The target is an outer membrane protein chaperone from Betaproteobacteria; chaperones of this kind keep unfolded outer membrane proteins from aggregating on their way to the membrane.

Target sequence: MRLSGWCAMAALALALPASASFAQNRIGFVSQERIMRESAAAQRAQKKFEADFSKRQQELSKLGEHLRKLQENLERNAMTMSESERAKREREFNEANRELQRKDREFREDVNAFRNEQGSVILNRATQIVRKIAESEKLDVVLQEGQVVWFSPRIDITDKVIKALDDPKAAK

The reference at the outset is a minibinder of 80 residues.

Starting design: SSKSDKISQIKSILLFMIIRIMKEGGDSPQGRRLQKRLIKFIDKLKSVDDDDDEDELDELIREGMQLMFLFVFFVPDDDD

Folding the sequences together gives this model.
Amino acid sequence: MRLSGWCAMAALALALPASASFAQNRIGFVSQERIMRESAAAQRAQKKFEADFSKRQQELSKLGEHLRKLQENLERNAMTMSESERAKREREFNEANRELQRKDREFREDVNAFRNEQGSVILNRATQIVRKIAESEKLDVVLQEGQVVWFSPRIDITDKVIKALDDPKAAK
Amino acid sequence: SSKSDKISQIKSILLFMIIRIMKEGGDSPQGRRLQKRLIKFIDKLKSVDDDDDEDELDELIREGMQLMFLFVFFVPDDDD
Repeated sequence: MRLSGWCAMAALALALPASASFAQNRIGFVSQERIMRESAAAQRAQKKFEADFSKRQQELSKLGEHLRKLQENLERNAMTMSESERAKREREFNEANRELQRKDREFREDVNAFRNEQGSVILNRATQIVRKIAESEKLDVVLQEGQVVWFSPRIDITDKVIKALDDPKAAK
Repeated sequence: SSKSDKISQIKSILLFMIIRIMKEGGDSPQGRRLQKRLIKFIDKLKSVDDDDDEDELDELIREGMQLMFLFVFFVPDDDD
């Protein structure tokens, strides 16, 4: 009564080896976010960003707050101000608003320049290191976090990429 | 100093990141993960007040500056 079950198990066992041998692909995974958060080059770029832009962002925020207070004062006190006093406050508002707009444009231009200078260099170098590791380890594809639902830690090459990025003797 | 300046800096970091969330034009996998981190970071900021330890405020500022830095690279401004 159980002899048919053995034949089915034997046929299944013969199919497995061929399927495993033919379907084998070598996959890697890399996190660009971890590279930009954890590499020494990215940490240096982050410190430069903090030094150059933290105070400017605060200055923009304080100037915007000053403008809001000027506008509120004008709206609240319009009926009790002299014509001369109101004209003075309006000139102060217009001058501060022009200064805010100028500083905001400069800040955004400088942020874009910073991104192009620092980020392109780091991520382009990382991409070249990924290619080098993939060739050396015979990987067929390297995926990023957004391209997978789950990955095994065994295929994660991010630590190798960060290590190579931080090696001052990394070729070329 | 001190606490008032740090709270002001935290508020400006929050404003910068909220504006970038509203302007997200790219469909970057890194950008979507950063958006989730920002939402969690915003939740932390809702409980900030003058009684918080200065070490806690310093850690929030460091975390916020790191998020701003990452947003610059993975959530680009639209050129349009």

All structures and binding effects described here are computed; plausible as they may be, none has been measured.

The starting binder places three helices against a largely helical surface of the target. Helix 3 supplies most of the contact. Its residues M65, M68, F69, L70, V72, F73 and F74 form a nonpolar strip facing target residues M36, A45, F49, V111 and F114, with the polar or charged Q32, E33, E50, S54, R115 and Q118 around them. Helix 1 adds Q9, which hydrogen-bonds to target S54, and F16, which lies against target Q57 and F107. Helix 2 contributes charge: binder R33 forms salt bridges with target E33 and E145, and binder R37 forms one with target E33. Less favourably, binder K23 sits near target R108, and binder R37 near target R37.

**Mutant 1: M68N and P76M**

Following M68N and P76M, binding to the target is predicted to be essentially unaltered. M68, on helix 3, rests against target F49. N68 keeps that contact and adds a hydrogen bond to target Q57. P76, in the loop after helix 3, only grazes target R115, whereas M76 reaches target R108 and V111. Against these gains, binder R20 now lies near the like-charged R108. A plausible reading is that the new contacts are offset by the lost nonpolar surface at 68 and by this repulsion. The reference is unchanged.

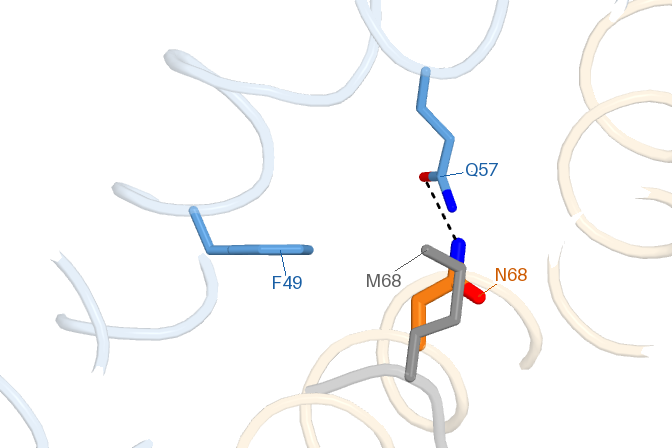
Close-up of M68N, with the old side chain in gray, the new one in orange and target residues F49 and Q57 in blue. In every panel, a dashed line is a polar contact in that particular model; the text counts only contacts that most of the models share.

**Mutant 2: L70Y and F74S**

If L70Y and F74S were made, binding of this binder to the target would probably be severely compromised. In the reference, both residues sit on helix 3 and share target M36; F74 also covers target Q32 and E33. The model of the mutant is too uncertain for its new contacts to be read. Serine is small and polar, so it probably cannot replace the nonpolar surface of phenylalanine, but the two mutations arrive together and the loss cannot be assigned to either. The reference stands.

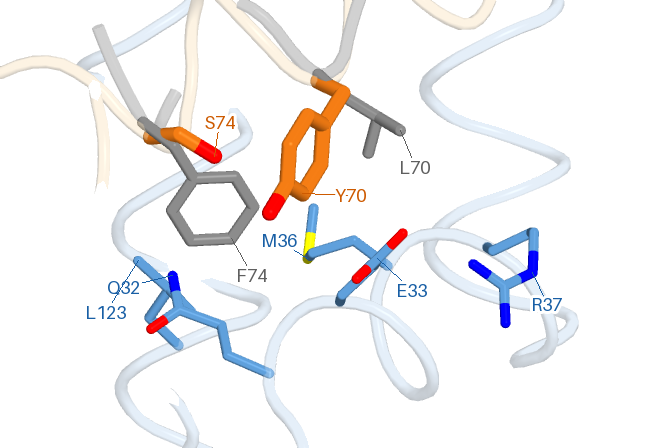
Close-up of L70Y and F74S, with target residues Q32, E33, M36, R37 and L123.

**Mutant 3: F74W**

As far as binding the target goes, F74W is predicted to be neutral. F74 lies near the end of helix 3, against target Q32, E33 and M36. W74 keeps Q32 and M36 but gives up E33. Tryptophan is also large and aromatic, which probably explains why the exchange costs so little. The mutation is not carried forward.

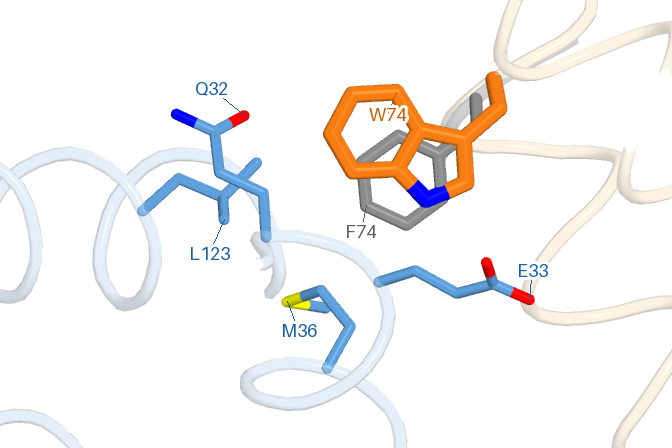
Close-up of F74W, with target residues Q32, E33, M36 and L123.

**Mutant 4: M65F and F74K**

The M65F, F74K mutant is scored, and the predicted verdict is strongly detrimental. M65, at the start of the helix 3 contact strip, touches target F49, E50 and S54, while F74 covers Q32, E33 and M36. Once again the mutant has no reliably modelled interface, so its contacts say nothing about the cause. Lysine could in principle attract target E33, but it puts a charge where an aromatic ring met M36, a probable liability. How much M65F contributes remains unknown. The reference is retained.

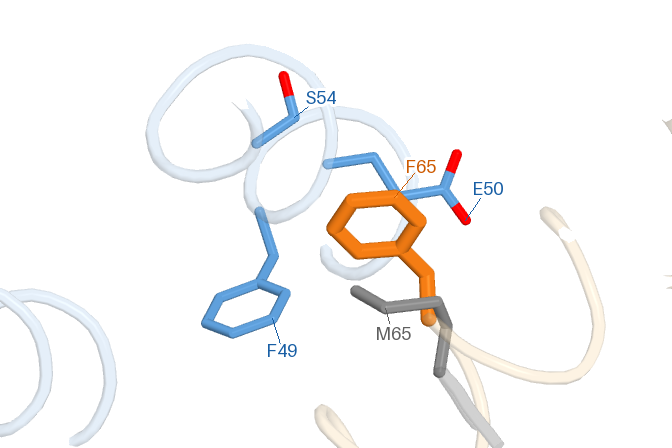
Close-up of M65F, with target residues F49, E50 and S54.

**Mutant 5: D77P**

With D77P, the binder may well bind the target more avidly, according to the prediction. D77 is in the loop that follows helix 3 and makes only marginal contact with target N112. P77 settles against the same residue more fully. The likely benefit is that proline offers a compact nonpolar surface where the charged aspartate found no partner. As the only change, D77P accounts for the predicted gain, and it becomes part of the reference.

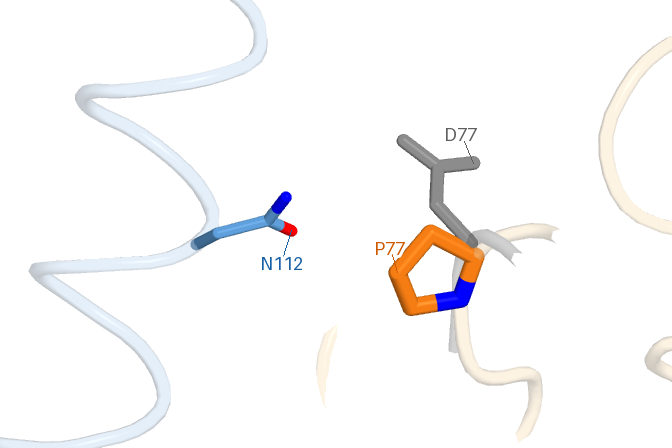
Close-up of D77P, with target residue N112.

**Mutant 6: Q66R and M68F**

Once Q66R and M68F are introduced, the interaction between this binder and the target is predicted to weaken. Both positions are on helix 3. R66 maintains the contact of Q66 with target Q46, and F68 maintains those of M68 with target F49 and F107. The losses lie elsewhere: Q30 on helix 2 no longer touches target E145, and the backbone of F73 no longer hydrogen-bonds to target R115. Perhaps the stiffer aromatic ring at 68 is accommodated only by small shifts around it, though this pair cannot separate the two mutations. Neither is kept.

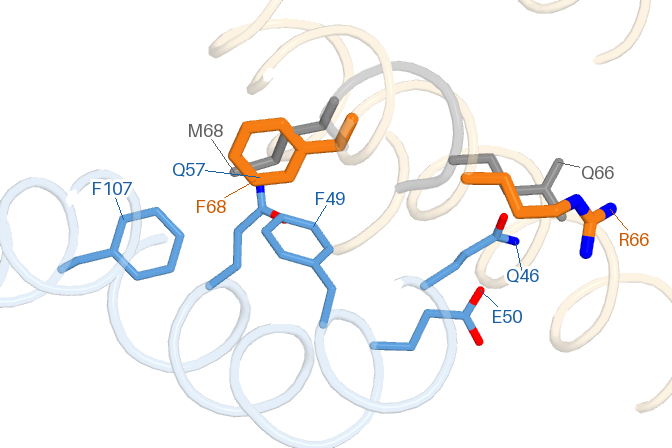
Close-up of Q66R and M68F, with target residues Q46, F49, E50, Q57 and F107.

**Mutant 7: Q9H and Q66R**

Following Q9H and Q66R, binding to the target is predicted to be enhanced. Q9, on helix 1, hydrogen-bonds to both the side chain and the backbone of target S54 and rests on target Q58. H9 preserves all of this and also packs against S54. On helix 3, R66 touches target Q46 just as Q66 does. The extra contact suggests that the histidine ring helps by combining polarity with a flat surface, but a contribution from R66 cannot be excluded. Both mutations enter the reference, alongside P77.

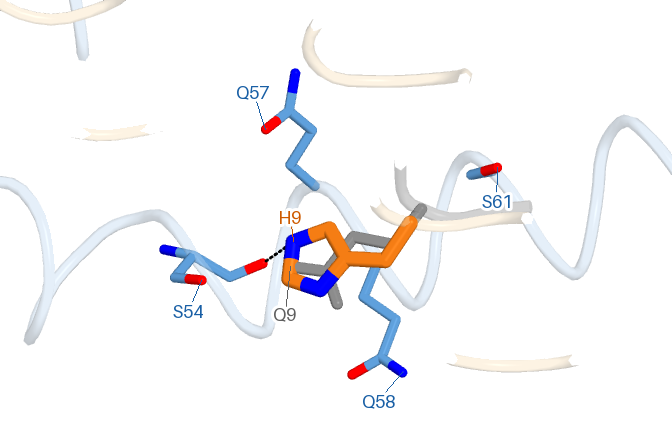
Close-up of Q9H, with target residues S54, Q57, Q58 and S61.

**Mutant 8: R66V and L70I**

If R66V and L70I were made, binding of this binder to the target would probably be compromised. R66 lies against target Q46; V66 leaves it for target R37. L70 touches target M36 and R37, and I70 keeps M36 but exchanges R37 for E33. P77 gains target R115, yet binder R33 loses its salt bridge with target E145, and M68 loses target F107. A short nonpolar valine is probably a poor substitute beside the polar Q46, although L70I may share the blame. The reference keeps R66 and L70.

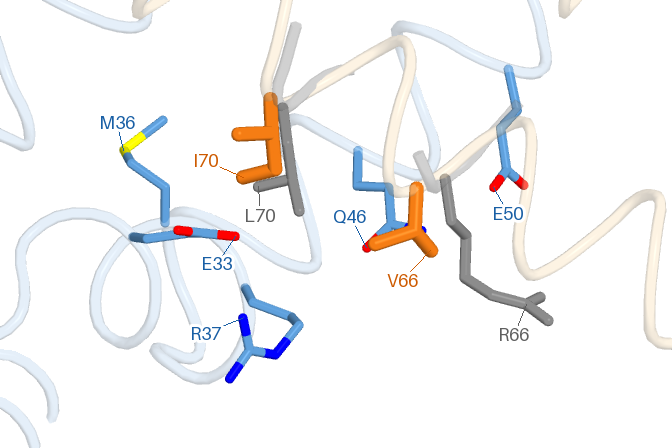
Close-up of R66V and L70I, with target residues E33, M36, R37, Q46 and E50.

**Mutant 9: Q30G**

As far as binding the target goes, Q30G is neutral by prediction. Q30, near the start of helix 2, brushes target Q32 and E145, and G30 has no lasting contact with the target. On helix 1, D5 gains contact with target K62. Removing a side chain that contributed so little probably costs little. The reference keeps Q30.

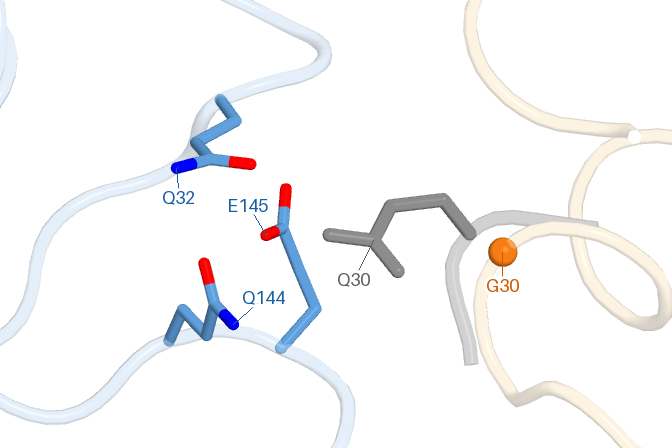
Close-up of Q30G, with target residues Q32, Q144 and E145.

**Mutant 10: F73A and F74H**

The F73A, F74H mutant is scored, and the verdict is strongly detrimental, again as a prediction. F73, on helix 3, packs against target M36, F114, R115 and G119, and its neighbour F74 covers Q32, E33 and M36. The mutant's placement on the target is not modelled with confidence. Alanine leaves very little side chain to fill the space beside M36 and F114, which probably hurts; the share due to F74H is unresolved. Neither mutation is adopted.

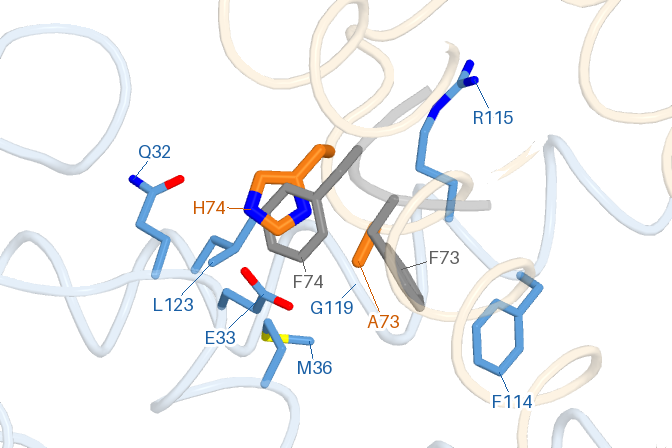
Close-up of F73A and F74H, with target residues Q32, E33, M36, F114, R115, G119 and L123.

**Mutant 11: I13A and R33N**

With I13A and R33N, the binder may well bind the target far less avidly, the prediction suggests. I13, on helix 1, only grazes target Q57, and A13 packs on it. On helix 2, R33 forms salt bridges with target E33 and E145, while N33 makes no stable contact. The whole binder shifts: H9 loses its contacts with S54 and Q58, whereas M17 gains target F107, R20 gains a salt bridge with target D104, and P77 gains target R115. Neutral asparagine cannot replace arginine's charge opposite two acids, a likely part of the cost, but I13A is not tested separately. The reference is unchanged.

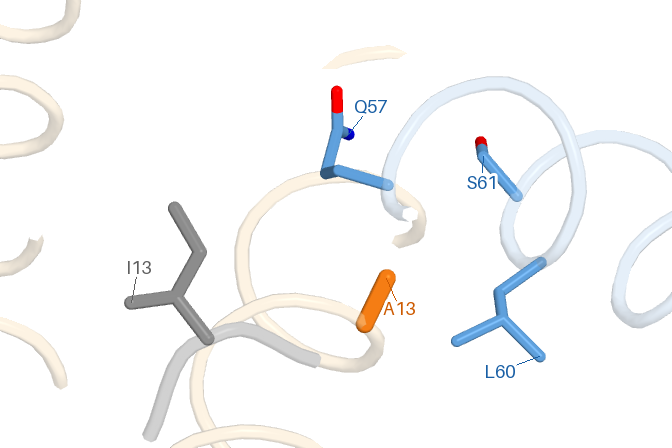
Close-up of I13A, with the old binder laid onto the new pose and target residues Q57, L60 and S61.

**Mutant 12: S12T and F69M**

Once S12T and F69M are introduced, the interaction between this binder and the target is expected to weaken. On helix 1, the backbone of S12 hydrogen-bonds to target Q57; T12 instead hydrogen-bonds to target S61 and packs on both residues. On helix 3, F69 fills a pocket formed by target M36, A45, Q46, F49 and F114, and M69 loses M36. The aromatic ring probably suits this pocket better than methionine's slender chain, though the effect of S12T is not isolated. S12 and F69 remain.

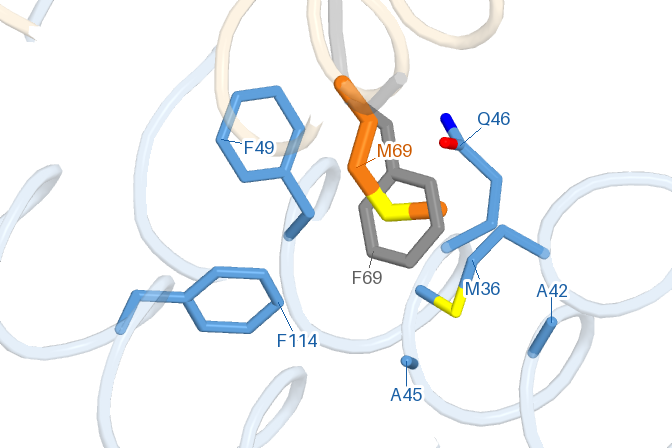
Close-up of F69M, with target residues M36, A42, A45, Q46, F49 and F114.

**Mutant 13: Q30G and F73M**

Following Q30G and F73M, binding to the target is predicted to be enhanced. G30 again lacks steady contact with the target. M73 keeps every contact of F73, with target M36, F114, R115 and G119, and its backbone gains a hydrogen bond to R115. Binder R33, however, loses its salt bridges with target E33 and E145. Since Q30G alone is predicted to be neutral against this same reference, the gain probably depends on F73M, whose flexible nonpolar chain still fills the site. Both mutations join the reference.

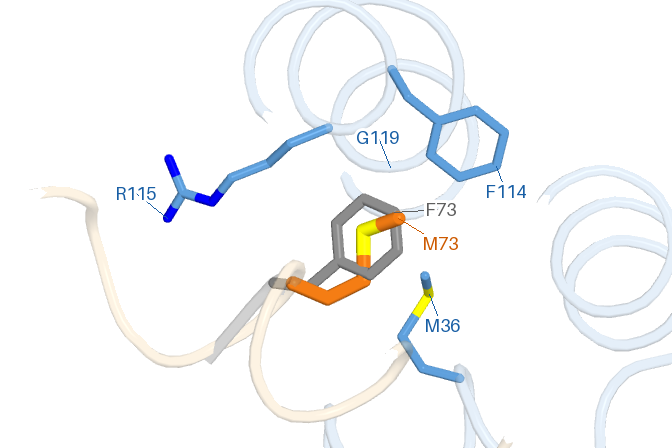
Close-up of F73M, with target residues M36, F114, R115 and G119.

**Mutant 14: I61H and R62K**

If I61H and R62K were made, binding of this binder to the target would probably be compromised. Both residues lie early in helix 3, at the margin of the interface. I61 and H61 alike just reach target S54; R62 skims target E50, and K62 does not hold even that. Nearby, M65 loses target F53. These small changes explain the predicted loss only in part, and they do not show which mutation matters more. The reference remains as it was.

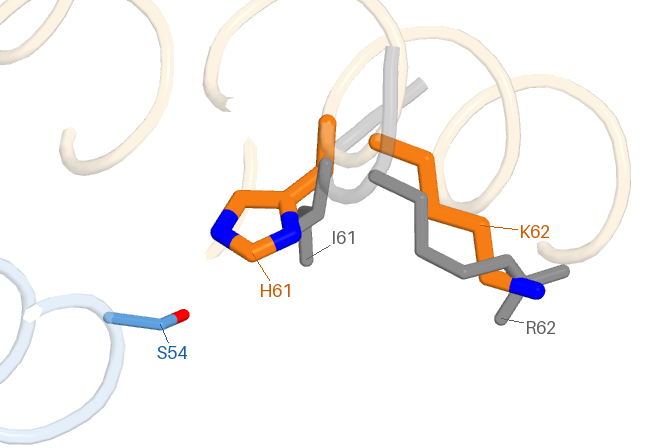
Close-up of I61H and R62K, with target residue S54.

**Mutant 15: M68F**

As far as binding the target goes, M68F is predicted to be strongly detrimental. F68 touches target F49 and F107, exactly as M68 does. On helix 1, however, the backbone of S8 loses its hydrogen bond to target S61, and H9 loses target Q57. R20 also moves away from the like-charged target R115, which should help rather than harm. The direct contacts do not explain the result; a bulky, rigid ring may simply fit less well here than methionine's flexible chain. M68 is retained.

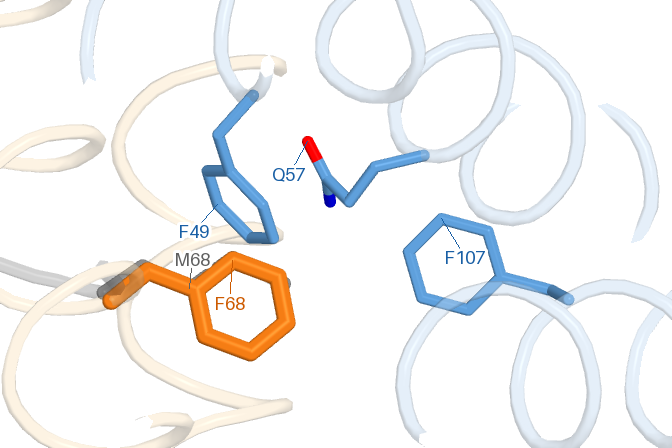
Close-up of M68F, with target residues F49, Q57 and F107.

The best design overall is therefore the reference carrying Q9H, Q30G, Q66R, F73M and D77P, with a large predicted improvement over the starting binder.

Final design: SSKSDKISHIKSILLFMIIRIMKEGGDSPGGRRLQKRLIKFIDKLKSVDDDDDEDELDELIREGMRLMFLFVMFVPPDDD

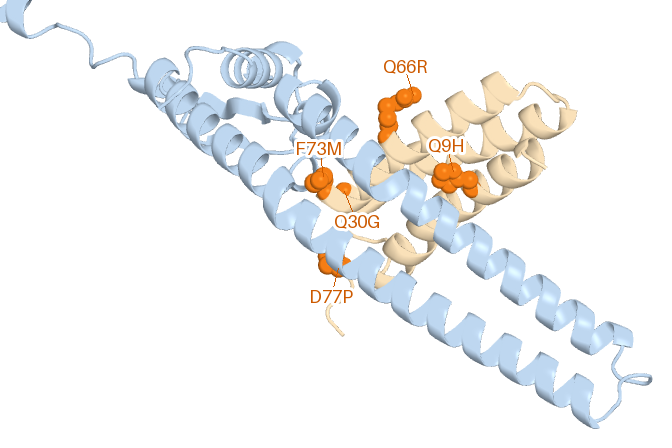
The whole final complex, with the target in pale blue, the binder in pale orange and the side chains that differ from the start as orange spheres.

**What this target wants from a binder**

The predictions favor a helix with a continuous nonpolar face, laid against target M36, A45, F49, V111 and F114. In this binder, positions 65, 68, 69, 70, 72, 73 and 74 supply it. Position 69 appears to want phenylalanine, and position 68 a flexible methionine rather than a phenylalanine ring; asparagine there is tolerated alongside P76M. Position 73 seems to suit methionine, while alanine is probably too small. Position 74 accepts phenylalanine or tryptophan; serine, lysine and histidine appear only in mutants predicted to be much worse, always with a second mutation. L70 is best left alone, since both mutants that alter it are predicted to lose affinity.

Around this face, polarity and charge matter. Histidine at position 9 is favored beside target S54 and Q58, and arginine at 66 is compatible with target Q46, though the two were introduced together. Arginine at 33 and 37 suits the acidic target residues E33 and E145. The exact salt bridges of R33 seem dispensable, as the final model replaces them with a hydrogen bond to the backbone of E145. Proline at 77 is favored next to target N112, and position 30 needs no side chain.

The predictions advise against small or polar replacements in the centre of the nonpolar face, and against assuming that a larger aromatic ring is always better. Basic residues near target R108 and R115 also look unhelpful on charge grounds, although no mutant tests this directly.